A nanobody against a bacterial DNA cytosine methyltransferase

The target was a bacterial DNA cytosine methyltransferase, or possibly one domain of it. Its site was mostly helical, with small alanine side chains lying among larger nonpolar and charged ones.

Target sequence: MKPILIGCEESQTICKAFRAAGFQAYSCDLLPTRGYPEWHYQANIMDVIPTRQWGLIILHPVCTAMAVSGNRWYGRGMPLHHKREQAIAWTVKLWELAKKHGNRVALENPVSVIFKHLPNVFYLQPHDHGHGETKKTGFALHNLEPLKPTNKVTGREQRIWKMPPSGTRKRDRSATYPGVAAAIVDQWGKCLI

Starting nanobody: DVQLQESGGGSVQAGGSLTLSCTASGLIVSISIMGWYRQAPGKERELIATIASGGVTNYKDSVQGRFIITRDNTGDNTKSTVTLQMNRLKPEDTAVYYCNTYNLVTQKRTWGQGTRVTVSS

Modelled complex:
């Protein structure tokens, strides 16, 4: 079974979930992890991806310049717009590198201009049919199916999808909700066995 | 708080079968990963089989094809029973077997008290 790489994840939320399910998962971030350093590459994700062939790569690139919630600062005509252009270019490069070295690839961002440049996009709403894109989490996919929501559940399941990531929210800018992590392990982990 | 009740251990001759059971209550089934660890005398505790709430399973190589983990979720997302069917048992399978849960929200584990399995040659 080929290993799993979770890029741009200092919290190890998804890495730990895969490890608990018996998968050989590693995290990568420029920041150290407060989790298990033996499963963490404190390094540039661009240097780690080519070191081996990965069964699954999940990427959480920094979204500050690309999220539509930041259009006030990074949009066309704004002083920081060049940083959005740089972030898009870097993220497209990251995506192409990941496809070269990963059998299956997912890239997560909030509602973001990056999804105009990436294929097979789906959005996951923690909840709510009344609000727009700012509450969504987007994924671009390579050789993966979109995550299906959990089946009919009690109010506990609904609250889990709405819960903020536990622990290191302040440091993990691409934080993953525990319910999303569970779905990733169940639905995308199935593809690796 | 999560409560684990283990059963099904005992002694068997090599080539025999045993079934271990673990009922977990007070958990959130959809964000829990369950599994079995074992600890042989003088050795470290090792993971042998896991099952996620959606049924994804993994096995240690030494038990692959001999052990089967299954999971039955009940109690409206609050209870789960995990079963480990152990076939073609070998003396080297002799250990204390521990049921385990991992909570994806708290990132903490709960352990059973352990179930002794003895395989005689």
């Amino acid at each position: 079974m080929k290993p799993i790489l979770i890029g741009c994840e200092e919290s190890q939320t998804i890495c730990k979930a895969f490890r608990a399910a018996g998968f050989q998962a590693y995290s990568c971030d420029l920041l150290p992890t407060r989790g298990y350093p033996e499963w963490h590459y404190q390094a540039n994700i661009m240097d780690v991806i080519p070191t081996r062939q990965w069964g699954l790569i999940i990427l959480h690139p920094v979204c500050t310049a690309m999220a539509v919630s930041g259009n006030r600062w990074y949009g066309r005509g704004m002083p920081l717009h060049h940083k959005r252009e740089q972030a898009i270019a870097w993220t497209v490069k990251l995506w192409e590198l990941a496809k070269k070295h990963g059998n299956r690839v997912a890239l997560e961002n909030p509602v973001s201009v990056i999804f105009k440049h990436l294929p097979n996009v789906f959005y996951l709403q923690p909840h709510d049919h009344g609000h727009g894109e700012t509450k969504k989490t987007g994924f671009a996919l390579h050789n993966l199916e979109p995550l299906k929501p959990t089946n009919k559940v009690t109010g506990r399941e609904q609250r889990i999808w709405k819960m903020p990531p536990s622990g290191t929210r302040k440091r993990d800018r691409s934080a993953t909700y525990p319910g999303v992590a569970a779905a990733i392990v169940d639905q995308w982990g199935k593809c690796l066995i | 708080d999560v409560q684990l009740q283990e059963s099904g251990g005992g002694s068997v001759q090599a080539g025999g079968s045993l079934t271990l059971s673990c009922t977990a209550s007070g958990l959130i089934v959809s964000i829990s990963i369950m599994g079995w660890y074992r600890q042989a005398p003088g050795k470290e505790r090792e993971l042998i089989a896991t099952i996620a709430s959606g049924g994804v399973t993994n096995y240690k190589d030494s038990v692959q094809g001999r052990f089967i983990i299954t999971r039955d979720n009940t109690g409206d997302n609050t209870k789960s029973t995990v079963t480990l069917q152990m076939n073609r048992l070998k003396p080297e399978d002799t250990a204390v077997y521990y049921c385990n849960t991992y909570n994806l929200v708290t990132q903490k584990r709960t352990w059973g008290q352990g179930t002794r399995v003895t395989v005689s040659s």

All structures and binding outcomes here were computed predictions, not laboratory measurements. Numbering is sequential along each chain and follows no antibody scheme.

At the start, the nanobody's first binding loop, CDR1, lay against target Ile160, Ala17, Ala20 and Ala21. CDR2 hydrogen bonded to the target's Asp186 and Ala21 backbone, while CDR3 reached from target Lys16 to Pro178. A script chose the mutations and applied each trial to the running best.

Trial 1. Mutating tyrosine 102 to isoleucine in CDR3 brought a large predicted loss, and the starting design stayed. The tyrosine had rested against target Lys16 and Ala20, whereas the variant could not be placed reliably. A short, branched side chain probably could not replace the broad ring.

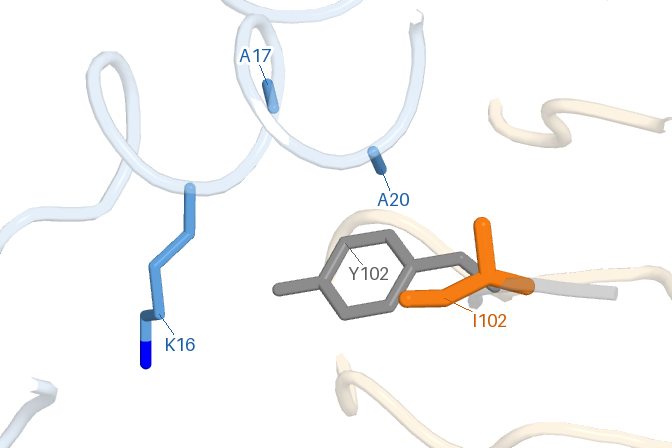
Tyrosine 102 to isoleucine, with the old side chain gray, the new one orange, and target Lys16, Ala17 and Ala20 blue. In every panel, a dashed line is a polar contact in that particular model; some don't hold up in repeat predictions, and the text doesn't count them.

Trial 2. Serine 30 to glycine in CDR1 scored above the starting design and became the running best. Serine had grazed target Glu157, Ile160 and Ala182, and glycine only brushed Ala182. These contacts did not explain the gain, though greater backbone freedom may have helped.

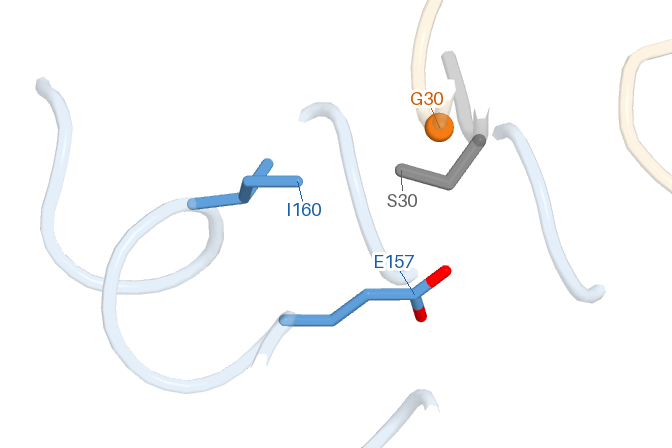
Serine 30 to glycine, with target Glu157 and Ile160.

Trial 3. Alanine 52 to threonine in CDR2 gave a predicted gain and was kept. Alanine had scarcely reached target Val185 and Asp186, but threonine hydrogen bonded to Asp186. Pairing a hydroxyl with that carboxylate apparently outweighed the loss of packing between binder Tyr102 and target Lys16.

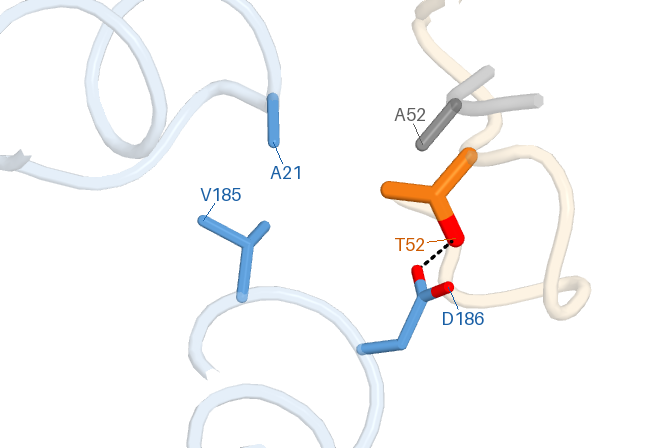
Alanine 52 to threonine, with target Ala21, Val185 and Asp186.

Trial 4. Isoleucine 33 to valine in CDR1 scored below the running best and was dropped. Isoleucine had spanned target Ala17, Ala20 and Ala21, while valine reached only Ala21, and binder Leu104 lost target Ala181. Alanines project so little that the binder probably had to supply the reach.

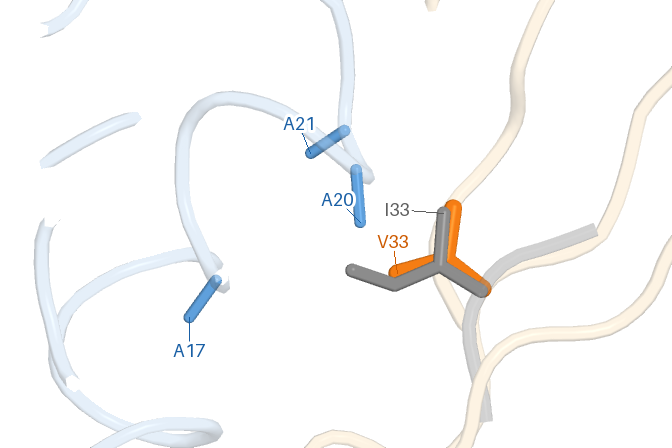
Isoleucine 33 to valine, with target Ala17, Ala20 and Ala21.

Trial 5. Glycine 54 to lysine in CDR2 scored about level with the running best and was not kept. Packing against target Asp186 replaced a backbone hydrogen bond to it. Binder Gln107 gained a hydrogen bond to target Thr13 while binder Val56 left target Phe23, changes that may have cancelled.

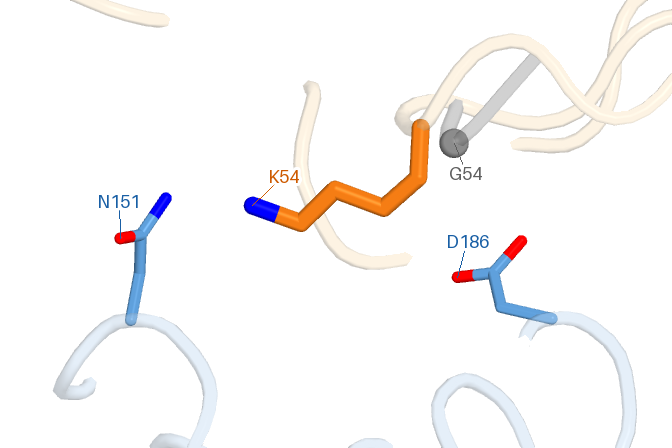
Glycine 54 to lysine, with target Asn151 and Asp186.

Trial 6. Isoleucine 28 to phenylalanine, glycine 54 to valine and tyrosine 102 to proline together caused a large predicted loss and were discarded. The old residues had respectively grazed target Ile160, hydrogen bonded to Asp186 and rested on Ala20. No dependable binding arrangement emerged, and no single mutation could be blamed.

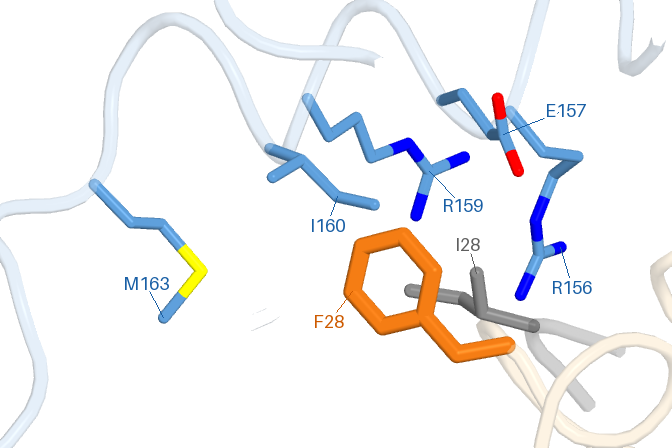
Isoleucine 28 to phenylalanine, overlaid on the earlier design's pose, with target Glu157, Ile160 and Met163.

Trial 7. Isoleucine 33 to leucine scored far below the running best, which stood. Leucine retained target Ala20 and Ala21 but missed Ala17, and binder Leu104 again lost target Ala181. Since the two side chains are isomers, the position of the branch seemed to matter as well as size.

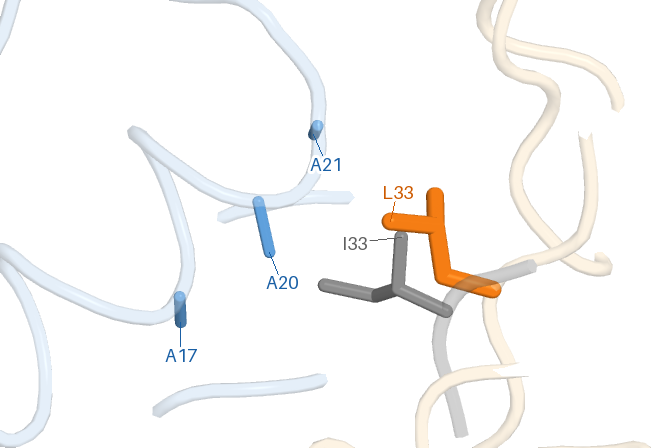
Isoleucine 33 to leucine, with target Ala17, Ala20 and Ala21.

Trial 8. Asparagine 58 to threonine in CDR2 produced a predicted gain and was carried forward. Threonine preserved the hydrogen bond to the target's Ala21 backbone and the contact with Gly22, and added packing against Phe23. Its methyl group plausibly offered nonpolar surface without sacrificing the polar contact.

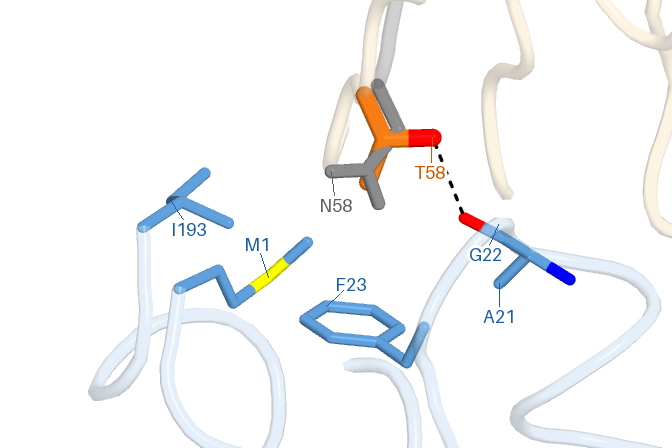
Asparagine 58 to threonine, with target Ala21, Gly22 and Phe23.

Trial 9. Glycine 54 to serine led to a predicted loss and was set aside. Serine still hydrogen bonded to target Asp186, as the glycine backbone had, although binder Leu104 lost target Ala181. The local contacts offered no clear explanation.

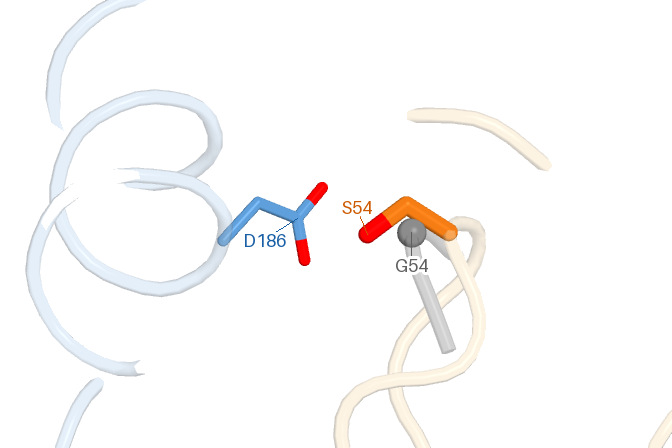
Glycine 54 to serine, with target Asp186.

Trial 10. Isoleucine 33 to valine, now in the design carrying Thr58, scored far below the running best and was rejected. Contact with target Ala20 and Ala21 shrank to Ala21 alone. Binder Val56 gained target Ile193, but binder Leu104 lost target Ala181. Valine again appeared too short for the alanine patch.

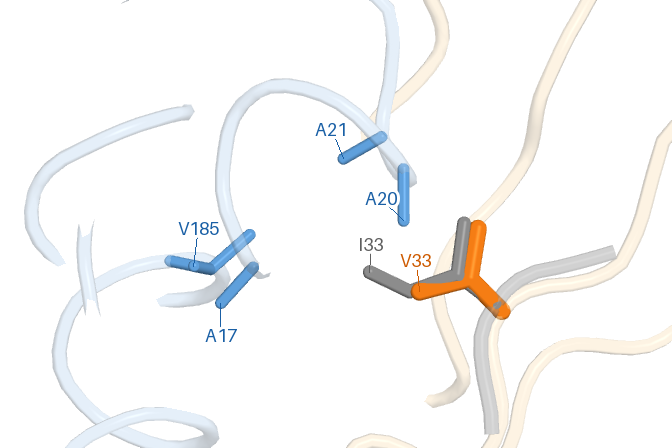
Isoleucine 33 to valine, with target Ala17, Ala20, Ala21 and Val185.

Trial 11. Isoleucine 28 to phenylalanine in CDR1, this time alone, left the prediction essentially unchanged and was not adopted. Packing against target Ile160 gave way to glancing contacts with Trp161 and Met163, perhaps an even exchange of nonpolar surface.

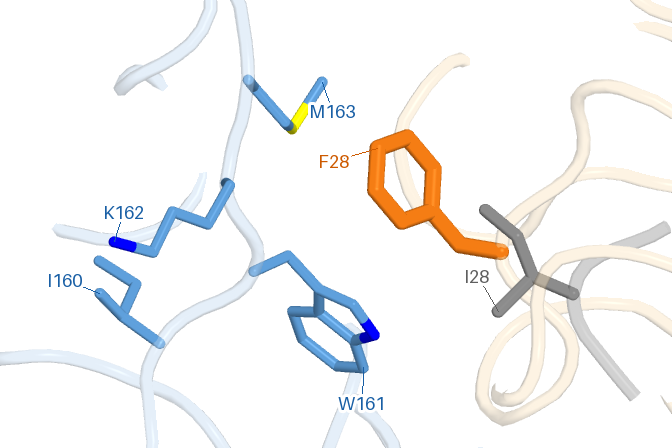
Isoleucine 28 to phenylalanine, with target Ile160, Trp161 and Met163.

Trial 12. Changing isoleucine 28 to serine gave a predicted loss, so isoleucine remained. Serine lost target Ile160 and found no lasting partner, while binder Leu104 lost target Ala181. Taken with the phenylalanine result, this suggested a preference for nonpolar bulk here.

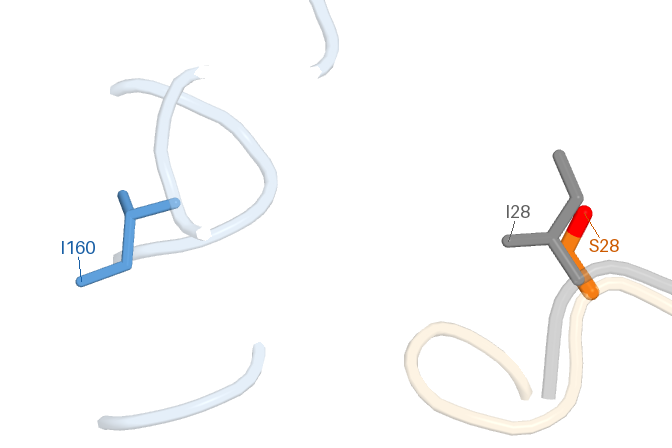
Isoleucine 28 to serine, with target Ile160.

Trial 13. Isoleucine 31 to serine in CDR1 scored on a par with the running best, which was retained. Isoleucine had lain against target Ile160 and Pro178, whereas serine made no persistent contact. The contacts did not explain why losing that packing cost so little.

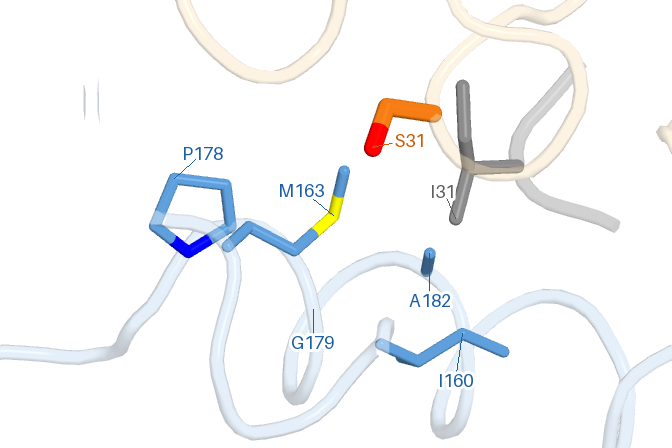
Isoleucine 31 to serine, with target Ile160, Pro178 and Ala182.

Trial 14. Glycine 30 to serine, isoleucine 31 to leucine and glycine 54 to lysine together scored above the running best and replaced it. The restored Ser30 hydrogen bonded to target Glu157, which glycine had only skimmed. Leu31 kept target Pro178 and exchanged Ile160 for Trp161. Lys54 packed against target Asp186 in place of the backbone hydrogen bond, and binder Thr58 lost target Gly22. Lysine alone had been neutral, so a better CDR1 fit was plausible, but the credit belonged to the combination.

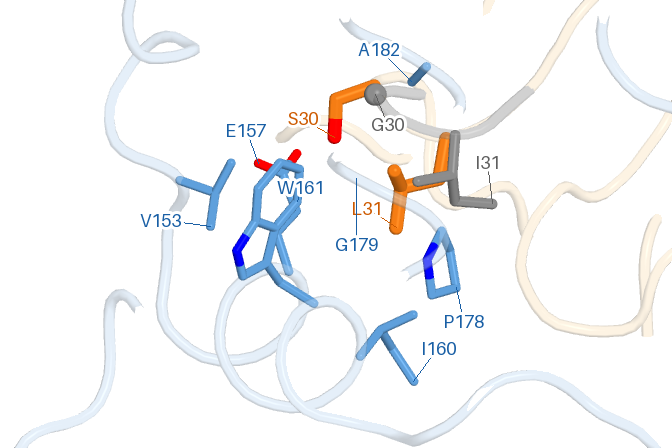
Isoleucine 31 to leucine and glycine 30 to serine, with target Glu157, Trp161 and Pro178.

Trial 15. Leucine 31 to methionine, lysine 54 to arginine and valine 56 to arginine yielded a predicted loss and were dropped. All retained their packing partners. Met31 added target Gly179, Arg54 hydrogen bonded to the target's Thr150 backbone, and Arg56 formed a salt bridge with target Asp186. However, Arg56 also brought positive charge near target Lys190, and binder framework residue Asn77 lost its hydrogen bond to target Glu157. These costs may have outweighed the additions.

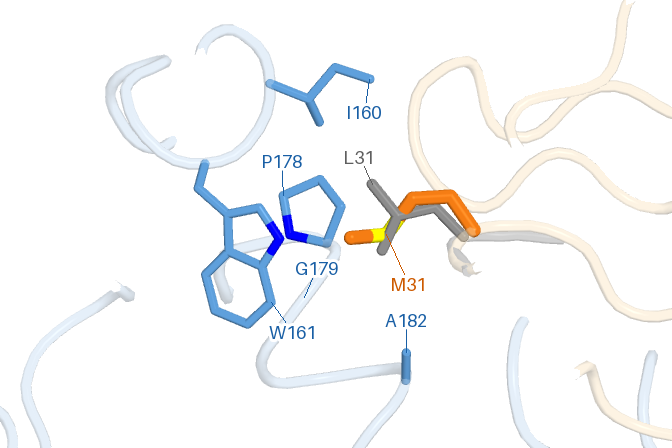
Leucine 31 to methionine, with target Trp161, Pro178 and Gly179.

Trial 16. Isoleucine 28 to arginine, leucine 31 to proline and valine 105 to isoleucine scored below the running best and were not kept. Arg28 gave up target Glu157 and Ile160. Pro31 met target Ile160 and Ala182 instead of Trp161 and Pro178, while Ile105 kept target Pro178 but traded Ile160 for Met163. Binder Val29 gained packing against target Arg156, and binder Lys54 a salt bridge with target Glu157. Lost hydrogen bonds from binder Ser30 and Asn77 to target Glu157, and from binder Gln107 to target Thr13, may have counted for more, although no mutation was isolated.

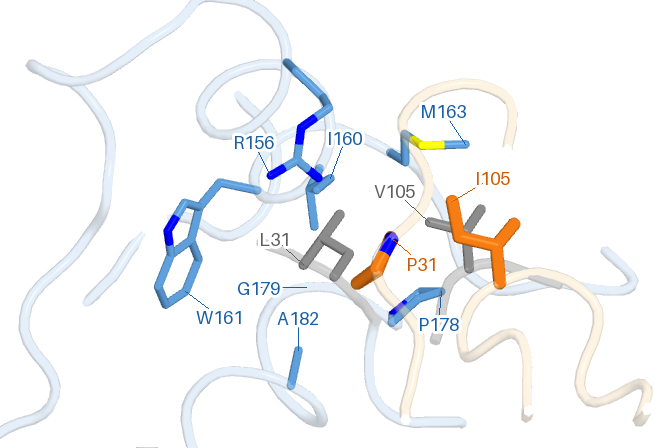
Leucine 31 to proline and valine 105 to isoleucine, with target Ile160, Met163, Pro178 and Ala182.

Trial 17. Tyrosine 102 to proline by itself brought a large predicted loss and was discarded. Tyrosine had covered target Lys16 and Ala20, and without it the model found no convincing placement. Proline may have strained the loop, but the similar result with isoleucine pointed to the missing ring.

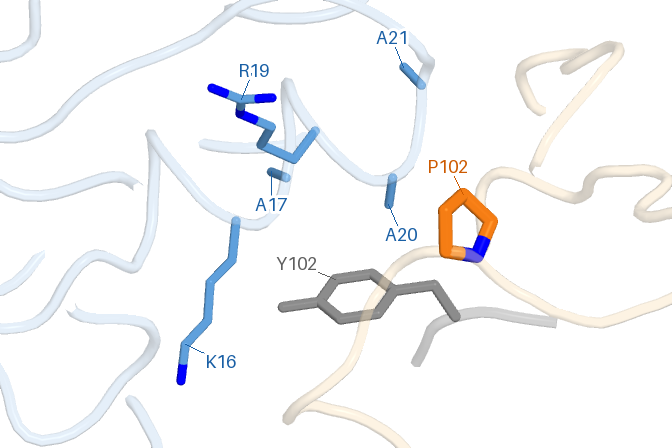
Tyrosine 102 to proline, overlaid on the earlier design's pose, with target Lys16, Ala17 and Ala20.

Trial 18. Lysine 54 to histidine made no appreciable predicted difference, and lysine stayed. Histidine kept the packing against target Asp186 and added a hydrogen bond to it. Binder Asn77 lost its bond to target Glu157, possibly offsetting that addition.

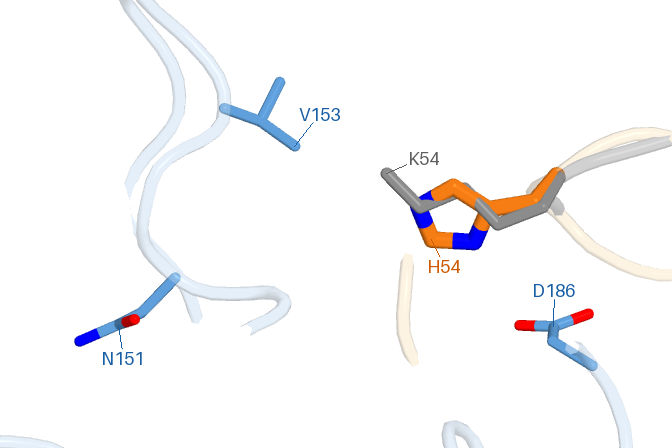
Lysine 54 to histidine, with target Asn151, Val153 and Asp186.

The overall best was the design from trial 14, which scored far above the start and had a confidently predicted interface. It carried isoleucine 31 to leucine, alanine 52 to threonine, glycine 54 to lysine and asparagine 58 to threonine, with position 30 back at serine.

Final nanobody: DVQLQESGGGSVQAGGSLTLSCTASGLIVSLSIMGWYRQAPGKERELIATITSKGVTTYKDSVQGRFIITRDNTGDNTKSTVTLQMNRLKPEDTAVYYCNTYNLVTQKRTWGQGTRVTVSS

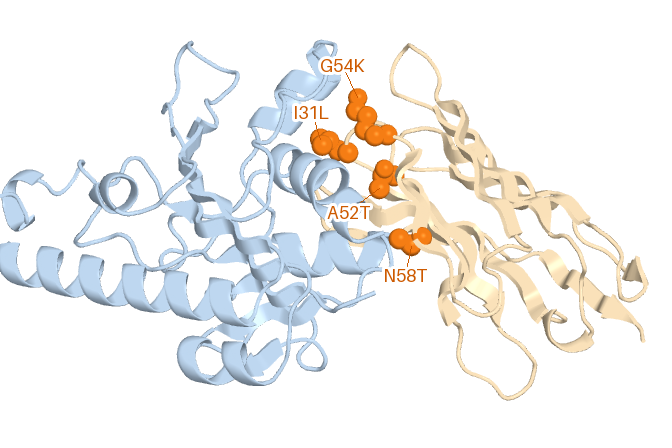
The final complex, with the target pale blue, the binder pale orange and side chains that differ from the start as orange spheres.

Above all, the predictions favor keeping binder Tyr102 and Ile33 against the target helix bearing Lys16, Ala20 and Ala21. Position 102 appears to need a broad ring, and position 33 the length and branching of isoleucine. They also favor threonines at binder positions 52 and 58, the first hydrogen bonding to target Asp186, the second bonding to the target's Ala21 backbone while touching Phe23.

Near target Ile160, the predictions favor a bulky nonpolar residue at binder position 28. Binder Ser30, Leu31 and Lys54 are favored as a set, facing target Glu157, Trp161 and Asp186, although serine at 31 and histidine at 54 were each tolerated. The predictions argue against isoleucine or proline at 102, valine or leucine at 33, and serine at 28 or 54. More tentatively, they discourage placing positive charge beside target Lys190 or trading away several hydrogen bonds for new contacts elsewhere.